Side-chain replacements in a nanobody against a nuclear transport factor 2 family protein

The starting design is a 120-residue nanobody that sits with all three of its binding loops, CDR1 to CDR3, against a nuclear transport factor 2 family protein from Sphaerisporangium. All structures and outcomes here come from computer prediction, and none from laboratory measurement.

Target sequence: MDVIERYFQVAQRQDHEGVAACFSEDGVVVDEGRAYRGRPEIQGWREATAGTWTYTVTVLDTEHLGGQEYKAHTLVRGDFPGGEVKLTFRFTLRDGLIARLHIGEQP

Starting nanobody: DVQLVESGGGLVQPGGSLRLSCAASGDISSIAIMGWYRQAPGKQRELVATISNTGYTNYADSVKGRFTISRDNAKNTVYLQMNSLRPEDTAVYYCNAMKFYLNRPPDEYWGQGTLVTVSS

Predicted structure:
């Protein structure tokens, strides 16, 4: 199971420590201009947001962008206004772990 | 920052039609959901319709079959076609846009509102 696939699986079941473990020790999540660096901050990022919405994330496809960069196009459905959105997850991998994840609206 | 400008409100007789427009400008590339809300005198603001970046639409039960939300990506404009208007549709109609975030509350933006009056 590759690390991108594992990320989505552990995230879906709210395994916040498991999410952080998908990242390198110096891994970074960038969420609309806010950065969370290192596994403790990434775990805290997951834990701090765990009550905002109830939602599911479906990976529609994954695109190799070249080198160690990948893009997952996702469909998010939940109890937020509108009920459904597309989001793009951009992964930079290093040594089989996620070095950087950028979550945004832009492909 | 996002700016929303509504137009198309006015006075119309029962059974008539109006088309509202909402032009979006500014930092609009990350807008995932747009929609229309309305507020009648003495009532809370209520959802009328939304359209997501998938094209998925959602409507309040009170307007289903009469109102249609659509978007024109070339003009960055969202529309509300309101048919078979009734006096109870009288309200100020507000355009809403939302920057959706997976792990925190969304940023919301609102227009100034446009008045729709349905009266004979």
């Amino acid at each position: 199971m590759d690390v991108i696939e594992r990320y989505f699986q552990v995230a879906q079941r709210q395994d916040h420590e498991g999410v952080a473990a998908c990242f390198s020790e110096d891994g970074v999540v960038v969420d609309e201009g806010r950065a969370y660096r290192g596994r403790p901050e990434i775990q805290g990022w997951r834990e701090a947001t765990a009550g905002t919405w109830t939602y599911t994330v479906t990976v529609l496809d994954t695109e190799h962008l070249g080198g160690q960069e990948y893009k997952a196009h996702t469909l998010v459905r939940g109890d937020f206004p509108g009920g459904e959105v597309k989001l793009t997850f951009r992964f930079t991998l290093r040594d089989g772990l996620i070095a950087r994840l950028h979550i945004g609206e832009q492909p | 920052d996002v700016q929303l400008v509504e137009s198309g409100g006015g006075l119309v007789q029962p059974g008539g039609s109006l088309r509202l427009s909402c032009a979006a400008s500014g930092d609009i590339s990350s807008i995932a959901i747009m929609g229309w809300y309305r507020q009648a005198p003495g009532k809370q603001r209520e959802l009328v319709a939304t359209i997501s970046n998938t094209g998925y639409t959602n409507y309040a039960d009170s307007v289903k079959g009469r109102f249609t939300i659509s978007r024109d990506n070339a003009k960055n404009t969202v529309y509300l076609q309101m048919n078979s208007l009734r006096p109870e549709d009288t309200a100020v109609y507000y355009c809403n846009a939302m920057k959706f975030y997976l792990n925190r509350p969304p940023d919301e933006y609102w227009g100034q509102g446009t008045l729709v009056t349905v009266s004979s």

Residues are numbered sequentially along each chain, without an antibody numbering scheme. CDR2 lies along the target strand carrying Glu84, Val85 and Lys86, while CDR1 touches the target's Val85 and Phe80. From CDR3, Phe100 and Leu102 reach a hydrophobic surface that includes the target's Tyr55, Val76, Leu87 and Phe89. Each round alters the template, meaning the best design so far, and is judged against it.

What does Tyr56Arg do in the binder's CDR2? It is predicted to be helpful, and the variant becomes the template. Tyrosine simply rests against the target's Glu84, whereas arginine keeps that contact and adds a salt bridge. The charge pairing probably outweighs both the nearness of the target's positive Arg77 and the loss of a hydrogen bond from binder Asn103 to target Thr49.

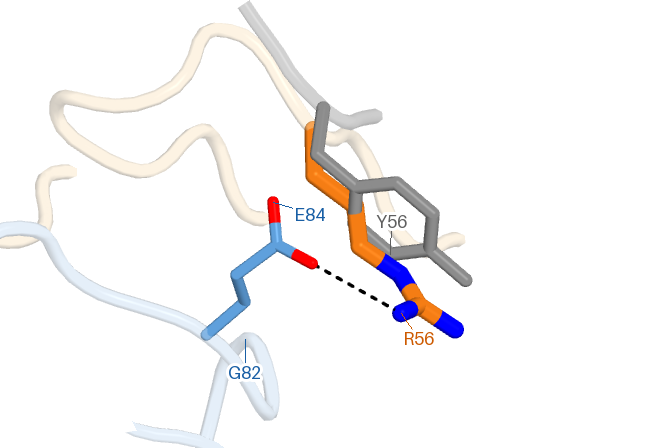
Tyr56Arg beside target Gly82 and Glu84, with the old side chain gray, the new one orange and target residues blue. Each close-up shows one of several predicted models, with close polar atoms joined by dashes; some don't hold up in repeat predictions, and the text doesn't count them.

How does Met98Phe, in CDR3, fare? It gives a poorer predicted binder, so methionine stays. The ring keeps methionine's contact with target Pro81 and also reaches Trp53. However, binder Ile33 slides from the target's Phe80 and Val85 toward Pro81 and Gly82, and binder Ser52 loses its hydrogen bond to the Glu84 backbone. A rigid ring may be harder to accommodate than a flexible chain.

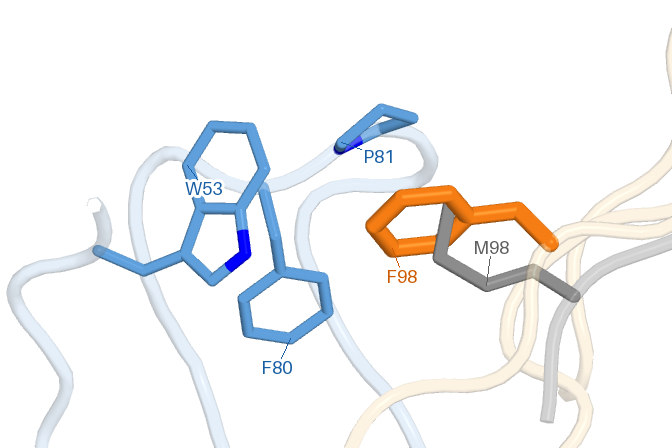
Met98Phe with the target's Trp53, Phe80 and Pro81.

What follows from Leu102Glu, farther along CDR3? This replacement is predicted to be harmful and is dropped. Leucine nestles among the target's Tyr55, Val76, Leu87, Phe89 and Ile103. Glutamate gains a hydrogen bond to target Tyr7 and a salt bridge to Arg46, but lets go of Val76, Leu87 and Ile103. The polar gains apparently cannot repay the lost hydrophobic contact and the cost of stripping water from a charge.

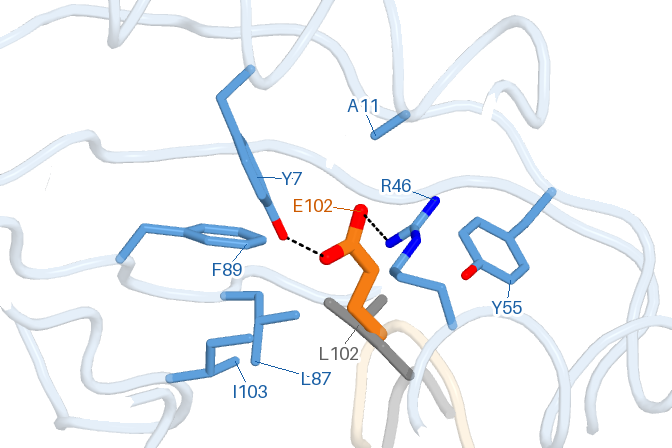
Leu102Glu among target residues including Tyr7, Arg46, Tyr55, Leu87 and Phe89.

Does Pro105Ser, also in CDR3, make a difference? It is predicted to be harmless but no improvement, and the template keeps proline. Neither residue holds a lasting contact with the target, which suggests that neither proline's rigidity nor serine's hydroxyl matters much in this setting.

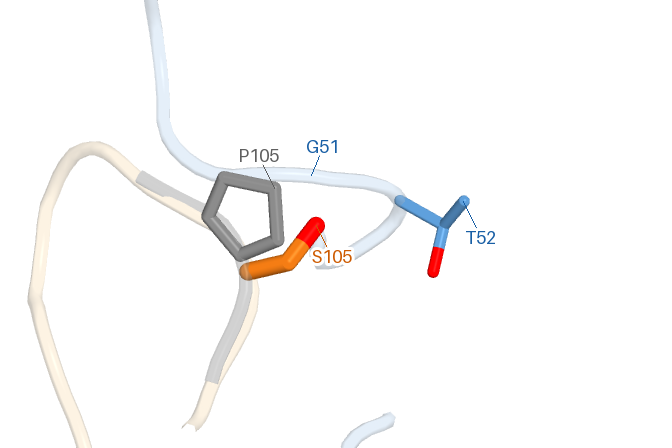
Pro105Ser near the target's Gly51 and Thr52.

What happens when Phe100Tyr adds a hydroxyl to a CDR3 ring? The result is a far poorer predicted binder, and it is discarded. Phenylalanine lies against the target's Trp53, Val76, Phe80, Val85 and Leu87, and tyrosine keeps all but Val76. Elsewhere, the salt bridge from binder Arg56 to target Glu84 disappears, as does a hydrogen bond from binder Asn58 to the target's Gly82 backbone. The hydroxyl probably fits badly in these nonpolar surroundings, with effects that spread across the interface.

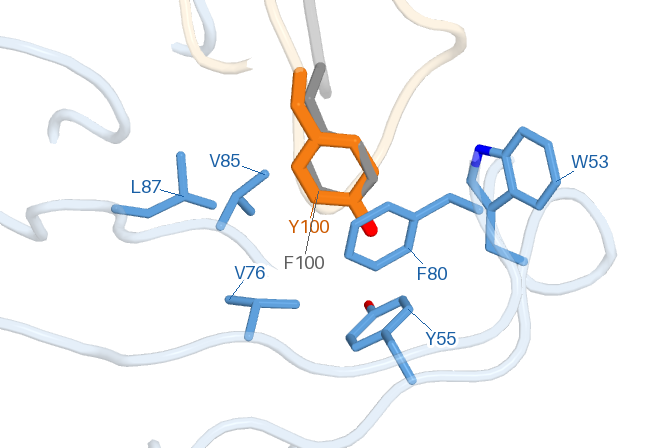
Phe100Tyr among the target's Trp53, Tyr55, Val76, Phe80, Val85 and Leu87.

What is the effect of Ala32Asn in CDR1? Predicted binding is about the same, so alanine remains. Both side chains touch the target's Val85, and the amide finds no new partner. The position seems to have room for a somewhat larger, polar residue.

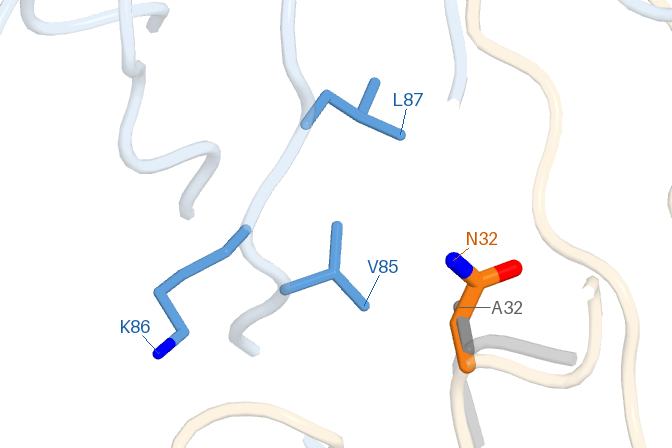
Ala32Asn beside the target's Val85, Lys86 and Leu87.

And Ala32Thr, at the same binder position? It is predicted to be neutral and is not adopted. Threonine's branched side chain meets target Val85 just as alanine does, without extending the contact. A hydrogen bond from binder Arg104 to the backbone of target Glu32 is lost at little apparent cost.

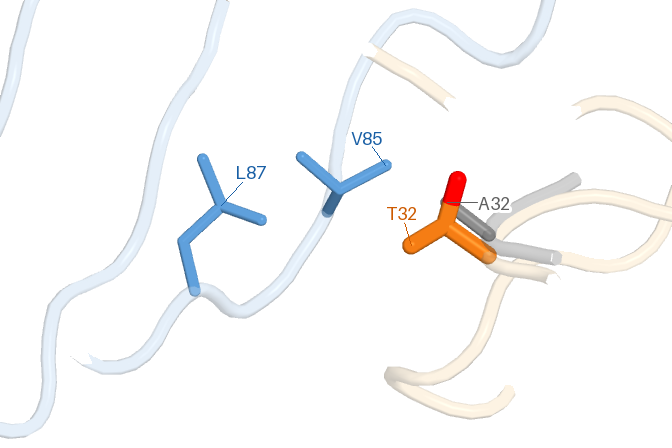
Ala32Thr with the target's Val85 and Leu87.

What comes of Asn53Gly in CDR2? The prediction is that it is harmful, and asparagine is retained. Asparagine leans on the target's Val85 and Lys86 and hydrogen bonds to the Lys86 backbone, while glycine makes no stable contact. The whole binder shifts: its Ile33 leaves target Phe80 and Val85, its Ser52 releases the Glu84 backbone, and its Ser29 moves onto target Glu105. Asparagine therefore appears to anchor CDR2 along the strand.

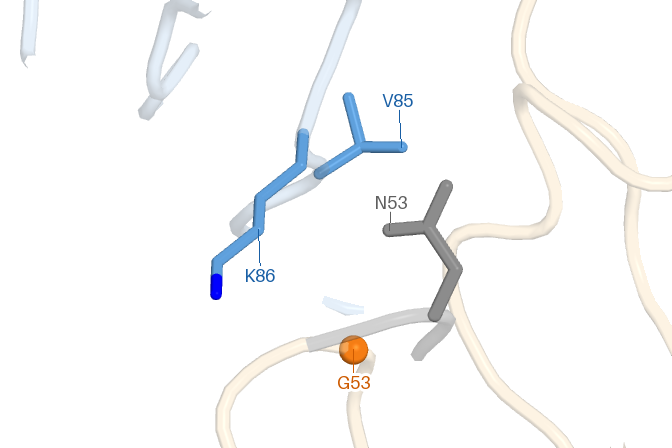
Asn53Gly next to the target's Val85 and Lys86.

Where does Phe100Leu leave the design? It makes a poorer predicted binder and is set aside. Leucine still touches the target's Trp53, Phe80 and Val85 but falls short of Val76 and Leu87, and binder Leu102 loses target Ile103. New polar links to the target's Thr49 and Asp31 do not compensate. Taken with the tyrosine result, this suggests a site that prefers a full-sized ring with no polar tip.

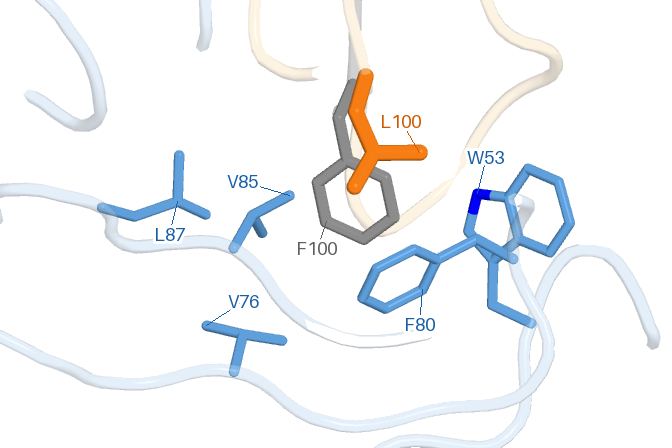
Phe100Leu among the target's Trp53, Val76, Phe80, Val85 and Leu87.

What does Ala32His bring to CDR1? It yields a better predicted binder, which takes over as the template with Arg56 still in place. Histidine keeps alanine's contact with target Val85 and extends to Leu87. Neither asparagine nor threonine makes that additional contact, so the reach and flat face of the ring are the likely source of the gain.

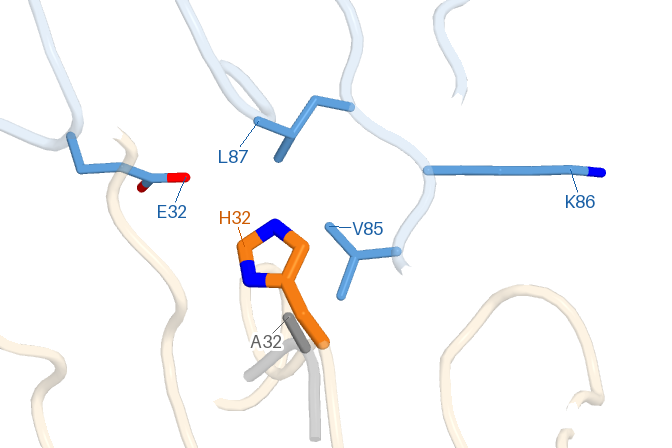
Ala32His with the target's Glu32, Val85, Lys86 and Leu87.

How does the new template respond to Asn103Gly in CDR3? The replacement is predicted to be harmless, with no gain, and is not kept. Asparagine touches the target's helical Trp45 and Thr49 and hydrogen bonds to Tyr55. Glycine gives these up, but its backbone bonds to target Asp31, while binder His32 engages target Glu32 and binder Tyr101 meets Asp31. Binder Arg104 loses its bond to the Glu32 backbone. The exchange seems roughly even.

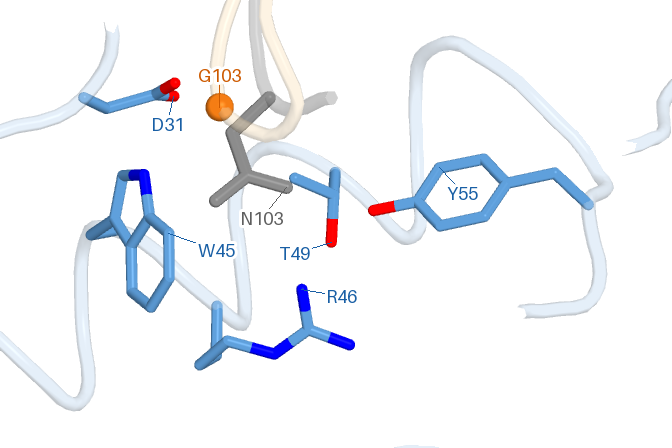
Asn103Gly near the target's Asp31, Trp45, Arg46, Thr49 and Tyr55.

What about Arg104Gly, at the neighboring position? Predicted binding hardly moves, and the template stands. Arginine hydrogen bonds to the backbone of target Glu32 but sits near the like-charged Arg34. Glycine only grazes the target's Thr52 and Trp53, while binder Tyr101 settles against Arg34 and binder His32 bonds to Glu32. Relief from repulsion and the new contacts may just balance what arginine supplied.

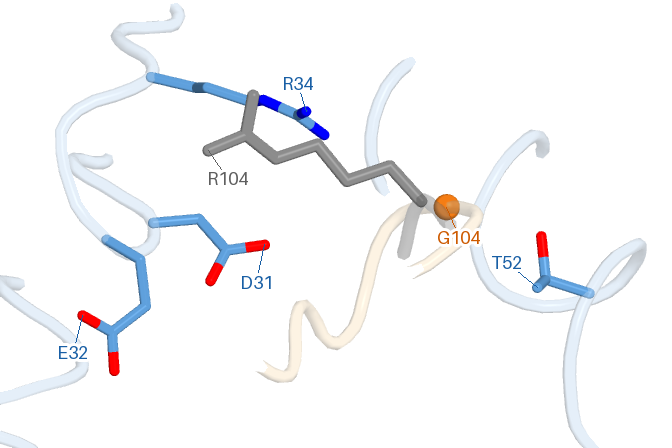
Arg104Gly with the target's Asp31, Glu32, Arg34 and Thr52.

What do Ser30Pro in CDR1 and Leu102Thr in CDR3 do together? The pair is predicted to be very harmful, and neither is carried forward. Proline trades serine's hydrogen bond to target Glu32 for a contact with target Glu105. Threonine hydrogen bonds to target Asp31, and through its backbone to Thr49 and Tyr55, but loses all of leucine's hydrophobic contacts. That loss echoes Leu102Glu and is a plausible cause, although this round cannot divide the blame between the replacements.

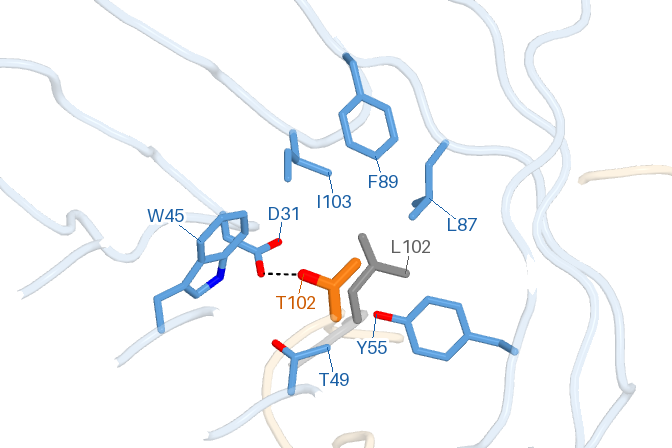
Leu102Thr with target residues including Asp31, Thr49, Tyr55, Leu87 and Phe89.

What results from combining Asn103Gly with Glu108Phe, both in CDR3? Together they are predicted to be helpful, and both enter the template. Gly103 again swaps asparagine's contacts for a backbone bond to target Asp31, and binder His32 again engages target Glu32. Glutamate at binder position 108 has no regular partner, whereas phenylalanine lies against target Pro81, and binder Ile33 also gains target Gly82. Since Asn103Gly alone was neutral on the same template, the ring against proline probably makes the difference, though it may need the glycine alongside it.

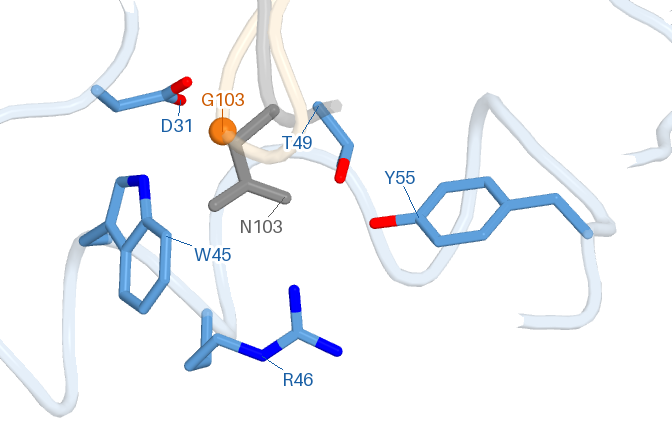
Asn103Gly, one of this round's replacements, with the target's Asp31, Trp45, Arg46, Thr49 and Tyr55.

How does Met98Phe fare now that the binder carries Phe108? It is again a poorer predicted binder, and methionine stays. Methionine only brushes the target's Phe80, Pro81 and Val85, while phenylalanine makes firmer contact with Phe80 and Pro81. The contacts do not explain the decline, but the ring has now been disfavored in two different templates.

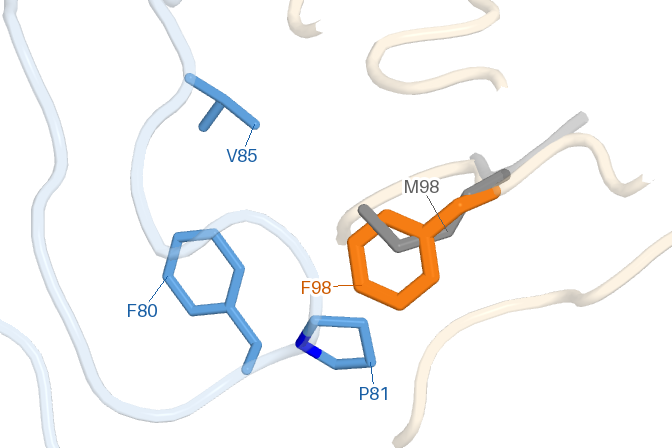
Met98Phe beside the target's Phe80, Pro81 and Val85.

And what does Arg104Gly do with Gly103 next door? This time it is predicted to be helpful, and it joins the template. Arginine presses against the target's Arg34, positive against positive, whereas glycine has only glancing contacts. Target Arg34 now forms a salt bridge with binder Asp107 and a hydrogen bond with the backbone of binder Pro105, although binder Ser30 loses its bond to target Glu32.

The earlier neutral result suggests that removing the repulsion is not enough by itself. In this template arginine has no bond to Glu32 left to lose, and adjacent glycines may let the loop bend so that Asp107 reaches Arg34.

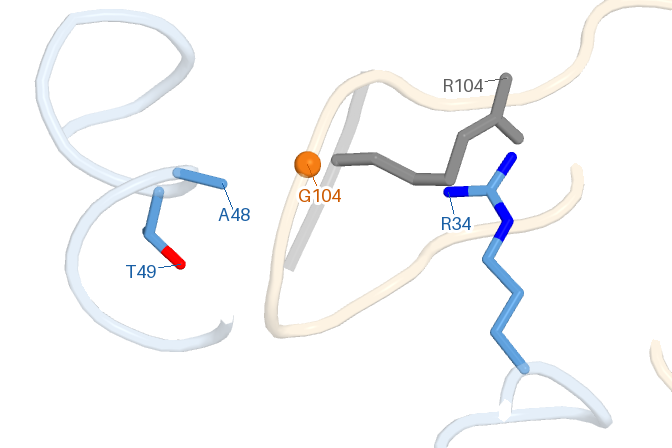
Arg104Gly near the target's Arg34, Ala48 and Thr49.

What is the consequence of Asn53Asp in CDR2? Predicted binding is far poorer, so the template keeps asparagine. Aspartate is listed in the same place, still hydrogen bonded to the target's Lys86 backbone, but no longer rests against that residue. Binder His32 gains a bond to the same backbone and loses its close fit against target Glu32. These modest shifts hardly account for so large a fall. A negative charge may be unwelcome near the target's Glu84 and Glu105, and together with the glycine result this points to a need for a neutral polar side chain.

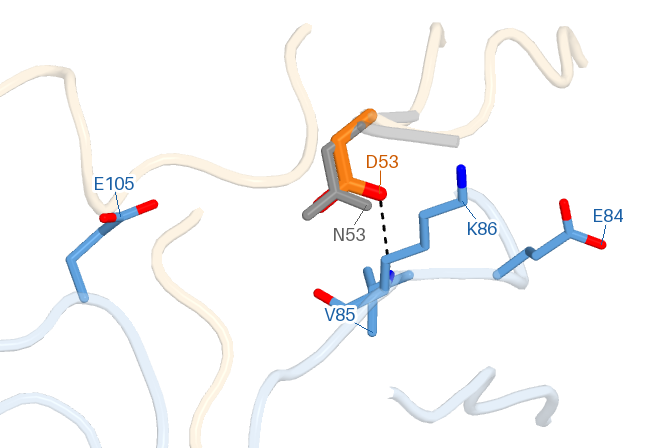
Asn53Asp with the target's Glu84, Val85, Lys86 and Glu105.

The best design overall carries Ala32His, Tyr56Arg, Asn103Gly, Arg104Gly and Glu108Phe. It is a far better predicted binder than the starting nanobody, and its interface is modelled with confidence.

Final nanobody: DVQLVESGGGLVQPGGSLRLSCAASGDISSIHIMGWYRQAPGKQRELVATISNTGRTNYADSVKGRFTISRDNAKNTVYLQMNSLRPEDTAVYYCNAMKFYLGGPPDFYWGQGTLVTVSS

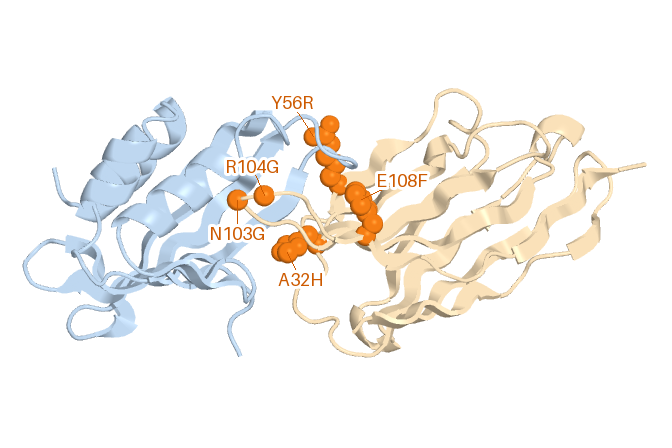
The final complex, with the target pale blue, the binder pale orange and the side chains that differ from the start as orange spheres.

The predictions favor a binder that covers this target's hydrophobic surface with Phe100, against Val76, Phe80, Val85 and Leu87, and with Leu102, against Tyr55, Leu87, Phe89 and Ile103. Along the target strand from Glu84 to Leu87, they favor a neutral amide at binder position 53 for the Lys86 backbone, an arginine at 56 for Glu84, and a histidine at 32 that reaches Leu87. At the rim, they favor a ring at binder position 108 against target Pro81, in company with glycines at 103 and 104 and an Asp107 that pairs with target Arg34.

The predictions argue against a hydroxyl or a smaller side chain at binder position 100, a charge and probably any small polar residue at 102, glycine or aspartate at 53, and phenylalanine at 98. Extra polar bonds are not expected to make up for lost hydrophobic fit, and a replacement that is neutral in one template can be favored once its neighbors change.